User: The target is a DUF1573 domain-containing protein from Odoribacteraceae, possibly just one domain of it.

Target sequence: MYKIILSLLCILGYSCTAPKPDLVLSTSIYDFGILETNHIYKGAVIIKNAGKGVLKIQAVDPDCSCTDVSVTKKELSAGDTCLLKFIYNTHLKSGKYENYICITANTDSLVHILQINSLVDL

Starting binder: QNLPYYSERDFESPAEAIIAMRSVMREMKKRGIPFDEEILLRMARNGPSARRLAYKIYRRLRAALQ

In silico complex, binder last:
């Protein structure tokens, strides 16, 4: 009786697909605003797993050696969060900058990008 | 993963980067895979550091689509 009812629920529209992670950033653009040259600035954004599968962060890559990046967790259960932390060095910088961090994960889109904006010595 | 290939090849121009990114985005669209077209193209057109990261992204997307 109970086993037949469970089989009927699967047939009647409950998906049998594996749960999928869903990586969501608290912002896609982080703006440092106006910065001084030859300084170090810290920033962070929140990574949330808004999906039902386990989120696995496979790589985090900045576009510039001026940026040091880390995550506080590499594996997030459904609904869990972590920090994407970065340290931005303005050594020899002057002007407007757009920098990028790429997060590679076990999501359908694979890559997730944070843009970092700054105005150095303006 | 041990070593991403930072130095083996980069895109030689923004035009090459845009063409390459559009090729992977076209395949992703065909498969119903979500992506942010605007930011991928903005990176491809940006300066050399952003373009080096764009090349790394292109390689990862191409490998995942094989």
């Amino acid at each position: 009786m109970y086993k037949i009812i469970l089989s009927l629920l699967c047939i009647l529209g409950y998906s049998c697909t594996a749960p999928k992670p869903d990586l969501v950033l608290s912002t896609s653009i982080y703006d440092f605003g106006i910065l001084e040259t030859n300084h170090i600035y810290k920033g962070a954004v929140i990574i949330k797993n808004a999906g039902k599968g386990v989120l696995k962060i496979q790589a985090v890559d900045p576009d510039c050696s001026c940026t040091d990046v880390s995550v506080t967790k590499k594996e997030l259960s459904a609904g869990d969060t972590c920090l994407l932390k970065f340290i931005y060095n303005t050594h020899l910088k002057s002007g407007k900058y757009e920098n990028y961090i790429c997060i590679t994960a076990n999501t359908d889109s694979l890559v997730h990008i944070l843009q970092i904006n700054s105005l150095v010595d303006l | 993963q041990n070593l991403p290939y930072y130095s083996e090849r980069d895109f030689e121009s923004p035009a090459e980067a845009i063409i390459a990114m559009r090729s992977v985005m076209r395949e992703m669209k065909k498969r119903g895979i979500p992506f942010d077209e605007e930011i991928l193209l903005r990176m491809a057109r940006n300066g050399p550091s952003a373009r080096r990261l764009a090349y790394k992204i292109y390689r990862r997307l191409r490998a995942a689509l094989q």

Model: All structures and outcomes here are computed predictions, with no measured affinities behind them.

User: The first candidate is Arg42Gln/Asn46Tyr/Leu53Tyr. Binder Arg42 and Asn46, in helix 3, hydrogen-bond to target Gln115 and Tyr100 respectively, while Leu53, in helix 4, rests against target Asp63, Tyr100 and Cys102. How does it fare?

Model: It comes out far behind the start in the prediction. Both new tyrosines hydrogen-bond to the target's backbone, but Gln42 only grazes the surface, and binder Lys56 loses its salt bridge to target Asp61. The larger rings may unseat the helices, though no mutation can be blamed individually.

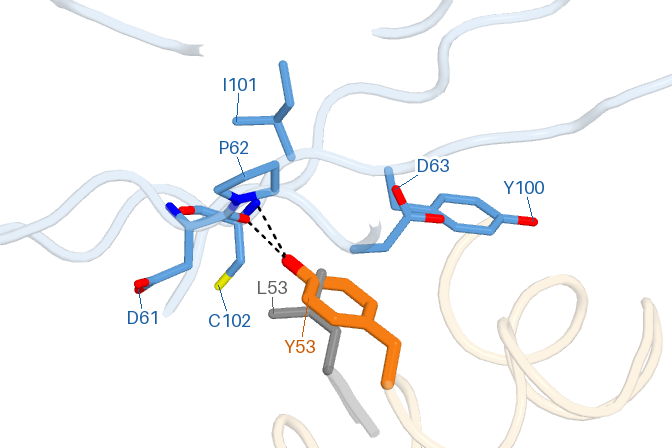
Leu53Tyr near target Asp61, Asp63, Tyr100 and Cys102, with the old side chain gray, the new one orange and target residues blue. Throughout, dashed lines are the polar contacts of just the one model drawn; the description keeps to bonds found in a majority of the models.

User: What about Ser49Lys? This helix 4 serine just brushes target Asp63.

Model: The prediction puts it behind. The lysine reaches target Cys64 but also approaches target Lys93, so repulsion between positive charges is a plausible cause.

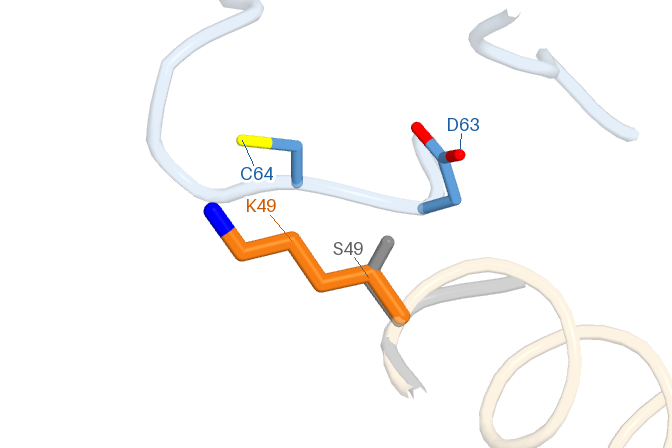
Ser49Lys with target Asp63 and Cys64.

User: Next is Tyr6Ile/Arg42Leu/Arg60Lys. Binder Tyr6 sits in a loop without steady target contact, and Arg42 bonds to target Gln115. Arg60, in helix 4, forms a salt bridge with target Asp61 and a hydrogen bond with target Thr104.

Model: This falls far behind. Lys60 keeps the salt bridge, but the hydrogen bonds to target Thr104 and Gln115 disappear. Lysine offers fewer bonding directions than arginine and leucine's side chain offers none, which may contribute.

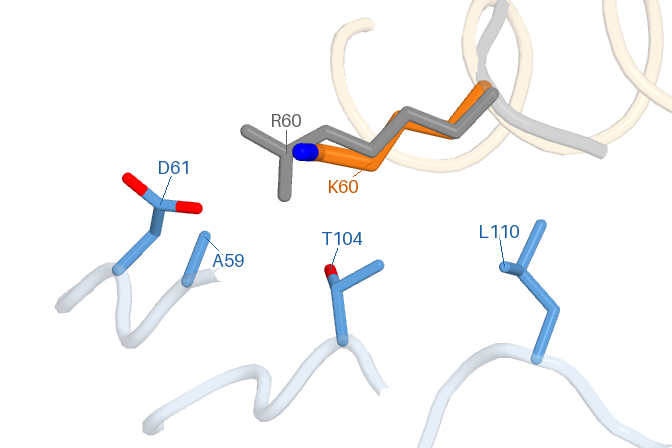
Arg60Lys with target Asp61 and Thr104.

User: And Leu53Gly, at the leucine lying against target Asp63, Tyr100 and Cys102?

Model: It lands far behind in the prediction. Glycine hardly reaches the target, and the binder's links from Lys56 to target Asp61 and from Arg60 to target Thr104 go too. Removing the side chain probably leaves a hollow, and glycine may also loosen the helix.

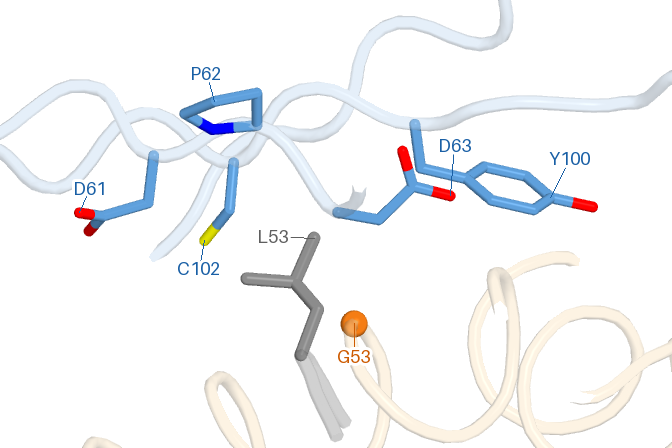
Leu53Gly with target Asp63, Tyr100 and Cys102.

User: How about Tyr6Asn/Asn46Met/Ala50Arg? Binder Tyr6 has no lasting contact, Asn46 hydrogen-bonds to target Tyr100, and Ala50, in helix 4, sits against that same ring.

Model: The candidate trails by a wide margin. Met46 trades the hydrogen bond for packing, while Arg50 gains a salt bridge to target Asp63 and a bond to the backbone of target Glu98. These contacts look favorable and don't explain the result.

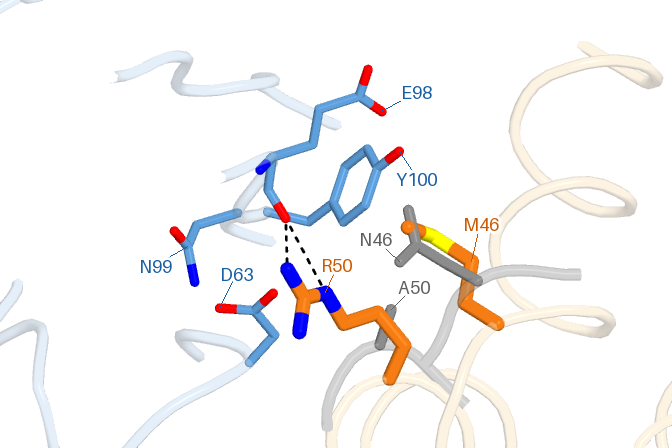
Ala50Arg and Asn46Met with target Asp63, Glu98 and Tyr100.

User: What does Ala15Glu do, at a helix 2 position with no steady target contact?

Model: It comes out about level. The glutamate also stays clear of the target, so its charge seems to matter little. The start remains the best design so far.

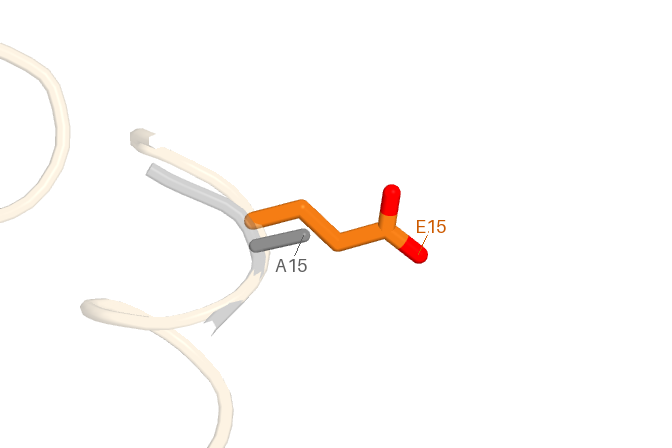
Ala15Glu, with no target residue close enough to draw.

User: And Arg9Lys? This helix 1 arginine makes no steady target contact either.

Model: It comes out ahead in the prediction and becomes the best design so far. Lys9 keeps the positive charge and stays off the target, while binder Ile39 now also packs against target Tyr100. Any effect is presumably indirect, since that contact also appears in candidates that fell behind.

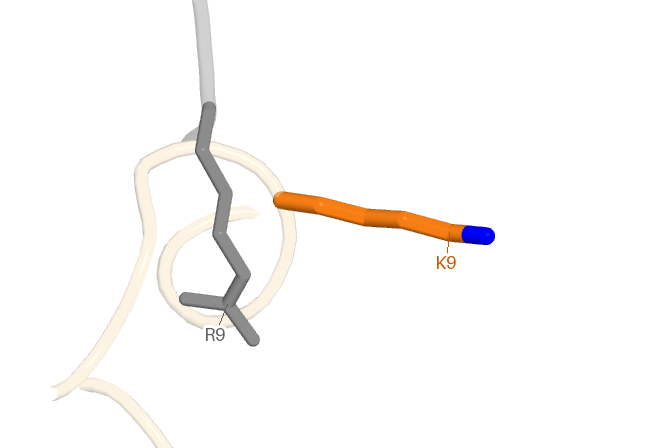
Arg9Lys, with the old binder laid onto the new pose and no target residue close enough to draw.

User: With Lys9 carried forward, what about Arg42Ile/Met43Tyr/Arg60Leu? Binder Arg42 now pairs with target Glu98 as well as Gln115. Met43, in helix 3, lies against target Tyr100 and Ile113, and Arg60 holds target Asp61 and Thr104.

Model: The prediction leaves it far behind, without a reliable binding arrangement from which to read contacts. Losing both charged side chains could matter, as could replacing flexible methionine with a rigid ring.

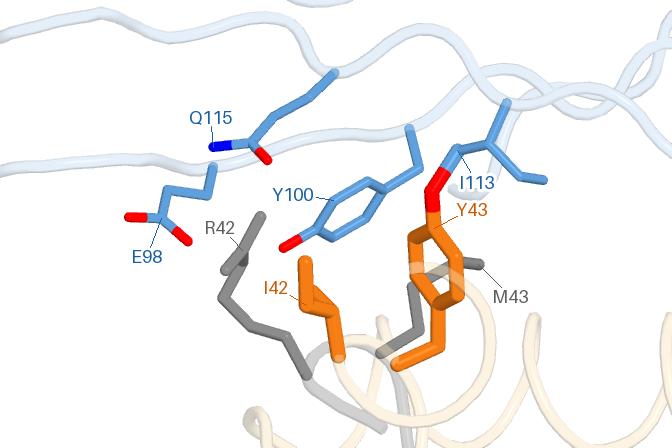
Met43Tyr and Arg42Ile with target Glu98, Tyr100, Ile113 and Gln115.

User: Then Met43Phe/Leu53Asn/Arg60Ile? Binder Met43 and Leu53 both touch target Tyr100, and Arg60 bonds to target Asp61 and Thr104.

Model: It finishes far behind. Phe43 spreads across the target from Asp61 to Ile113, but Asn53 retreats to target Asp63, and Ile60 makes only glancing contact. Binder Arg42 and Asn46 lose their former hydrogen bonds, suggesting that the broader packing comes with a shifted fit.

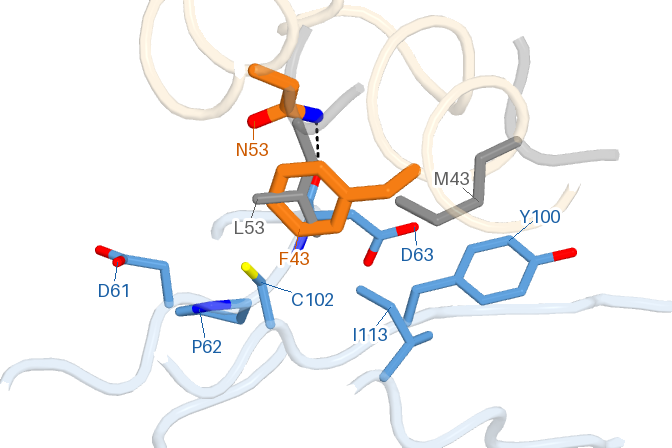
Met43Phe and Leu53Asn with target Asp63, Tyr100, Cys102 and Ile113.

User: Consider Met28Leu/Pro34Met/Leu61Ala. Binder Met28, in helix 2, and Pro34, in a loop, skim target Ser109. Leu61, in helix 4, packs against target Leu110 and Val111.

Model: The two designs are roughly even, so these mutations are not kept. Leu28 meets target Leu110, and Met34 forms backbone hydrogen bonds with target Asp108 and Leu110. Ala61 no longer reaches target Val111, and binder Arg60 loses its polar bonds. Gains along the target's loop may offset those losses.

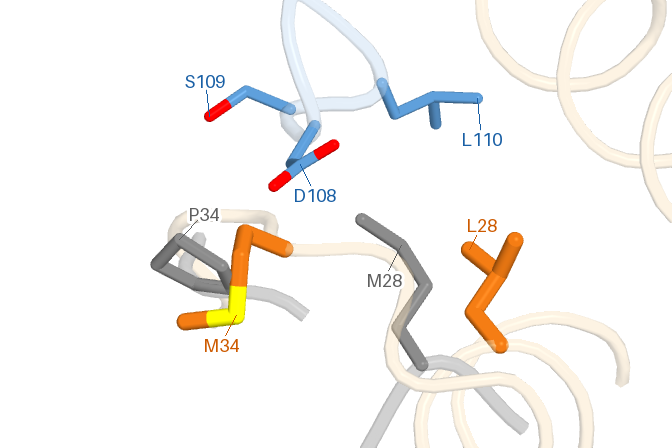
Pro34Met and Met28Leu with target Asp108, Ser109 and Leu110.

User: What of Ile18Glu/Phe35His/Ala54Leu? These binder positions lie in helix 2, a loop and helix 4, and none steadily touches the target.

Model: The prediction places it ahead, making it the best design so far. The new residues stay off the target too, but binder Asn46 moves its hydrogen bond from target Tyr100 to the backbone of target Glu98, and Leu53 adds contact with target Asp61. The binder's own packing may have adjusted, though the contacts give no clear explanation or single mutation to credit.

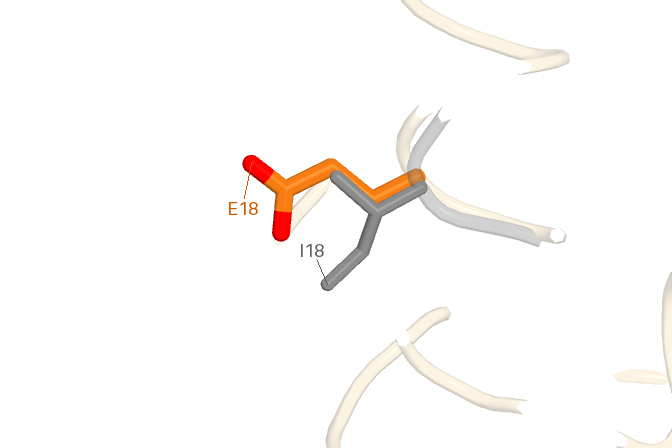
Ile18Glu, with no target residue close enough to draw.

User: Keeping those, what does Met43Tyr do alone? The methionine still lies against target Tyr100 and Ile113.

Model: It drops far behind, and no dependable placement on the target emerges. This mutation is therefore enough to upset the modelled complex. Together with the phenylalanine candidate, it suggests that the site suits a flexible chain better than an aromatic ring.

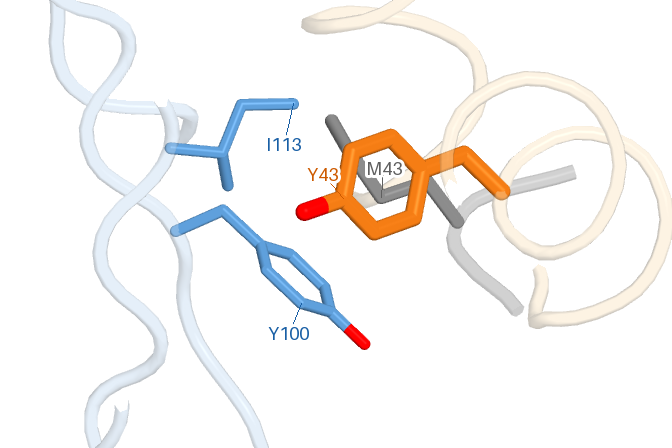
Met43Tyr with target Tyr100 and Ile113.

User: Next comes Ile33Thr/Leu53Glu/Leu61Tyr. The binder's loop residue Ile33 grazes target Asp108 and Ser109. Leu53 touches target Asp61, Asp63, Tyr100 and Cys102, and Leu61 touches target Leu110 and Val111.

Model: This one comes out behind. Thr33 remains peripheral and Tyr61 keeps the leucine's partners. Glu53, however, leaves target Tyr100 and brings negative charge near target Asp61, whose salt bridge with binder Lys56 is lost. Repulsion is a likely contributor.

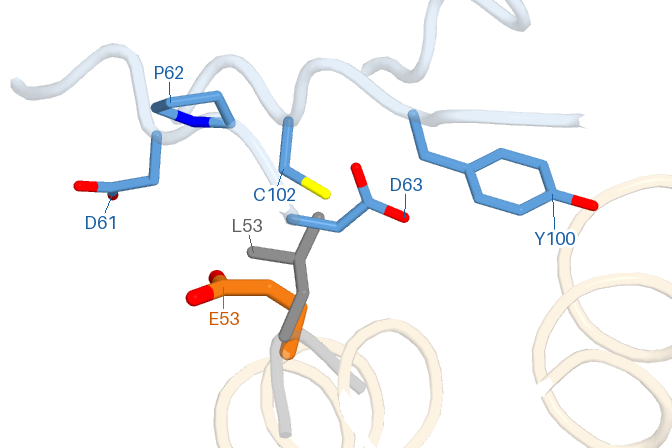
Leu53Glu with target Asp61, Asp63, Tyr100 and Cys102.

User: And Ile39Phe? This helix 3 isoleucine packs against target Tyr100 and Ile113.

Model: In the prediction it sits far behind. The phenylalanine leaves both partners for target Ser28 and Gln115. Its ring probably cannot fit where the compact isoleucine does, and so gives up a hydrophobic patch for more polar surroundings.

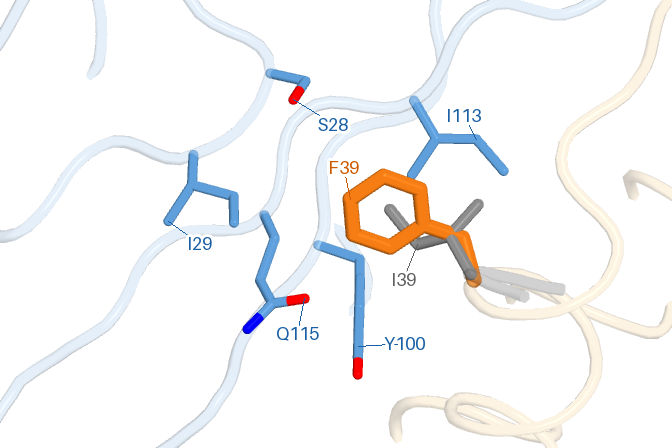
Ile39Phe with target Ser28, Tyr100, Ile113 and Gln115.

User: How does Ala50His/Leu53His/Arg60Thr do? Binder Ala50 and Leu53 lie against target Tyr100, Leu53 also meets target Cys102, and Arg60 bonds to target Asp61 and Thr104.

Model: It ends up well behind, by a large margin. His50 hydrogen-bonds to target Asp63 and the backbone of target Glu98, but His53 loses target Tyr100 and Cys102. Thr60 merely packs against target Leu110, and binder Met43 slips off target Ile113. The new polar bonds apparently cannot replace the lost packing and charge pairing.

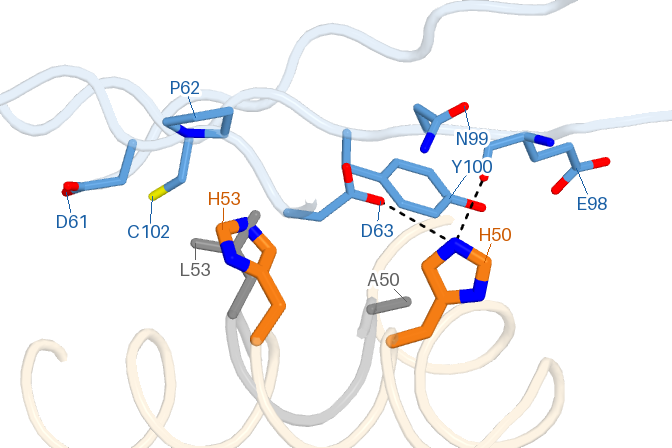
Leu53His and Ala50His with target Asp61, Asp63, Glu98, Tyr100 and Cys102.

User: What about Asn46His? The asparagine bonds to the backbone of target Glu98 and rests against target Tyr100.

Model: It comes out about even and is not adopted. Histidine keeps both interactions and adds packing against target Glu98, while binder Arg42 loses its bond to target Gln115. Histidine can donate a hydrogen bond much as asparagine does, which likely explains the tolerance.

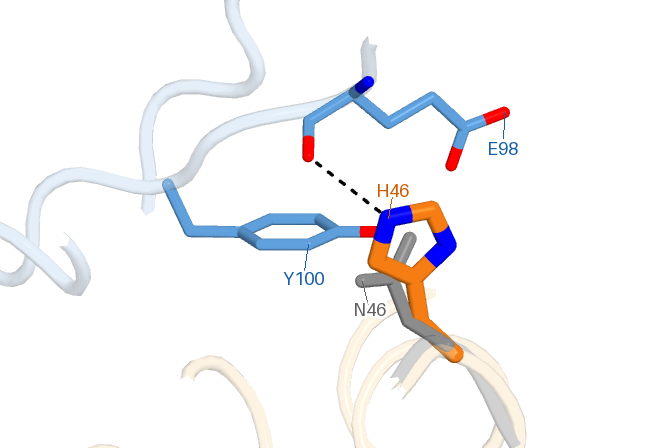
Asn46His with target Glu98 and Tyr100.

User: Which design is best overall?

Model: The one carrying Arg9Lys/Ile18Glu/Phe35His/Ala54Leu. It comes out far ahead of the start, with a confidently predicted interface, although none of these mutations steadily contacts the target.

Final sequence: QNLPYYSEKDFESPAEAEIAMRSVMREMKKRGIPHDEEILLRMARNGPSARRLLYKIYRRLRAALQ

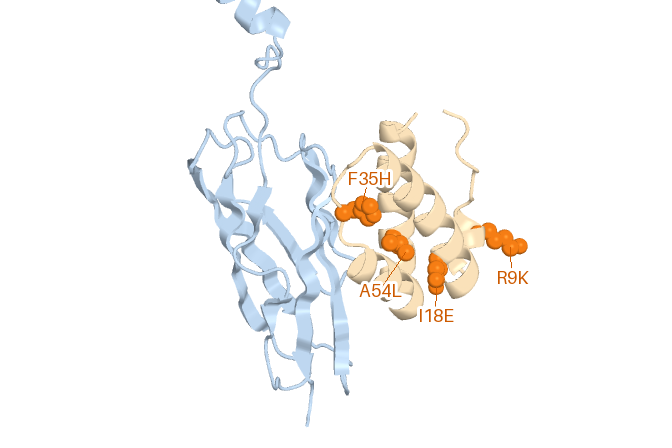
The whole final complex, with the target pale blue, the binder pale orange and the side chains that differ from the start as orange spheres.

User: So what does this target want from a binder?

Model: The predictions favor aliphatic side chains from helices 3 and 4 over the target's strand residues Tyr100, Cys102, Val111 and Ile113. Binder Ile39, Met43 and Leu53 have the clearest support, since a lone mutation at each falls far behind. Binder Leu40, Ala50, Ile57 and Leu61 complete that surface.

Around it, the predictions favor positive binder residues, Lys56 and Arg60, facing target Asp61, with Arg60 also reaching target Thor104's hydroxyl position at Thr104. Binder Arg42 bonds to target Gln115, and asparagine or histidine at binder position 46 bonds to the backbone of target Glu98. Both arginines were replaced only alongside other mutations, so their individual importance is less certain.

The predictions argue against aromatic rings at binder positions 39 and 43, lysine at 49 and glycine at 53. More tentatively, they disfavor bulky residues at 50 and polar or acidic ones at 53. They favor preserving this contact face while varying the positions away from it.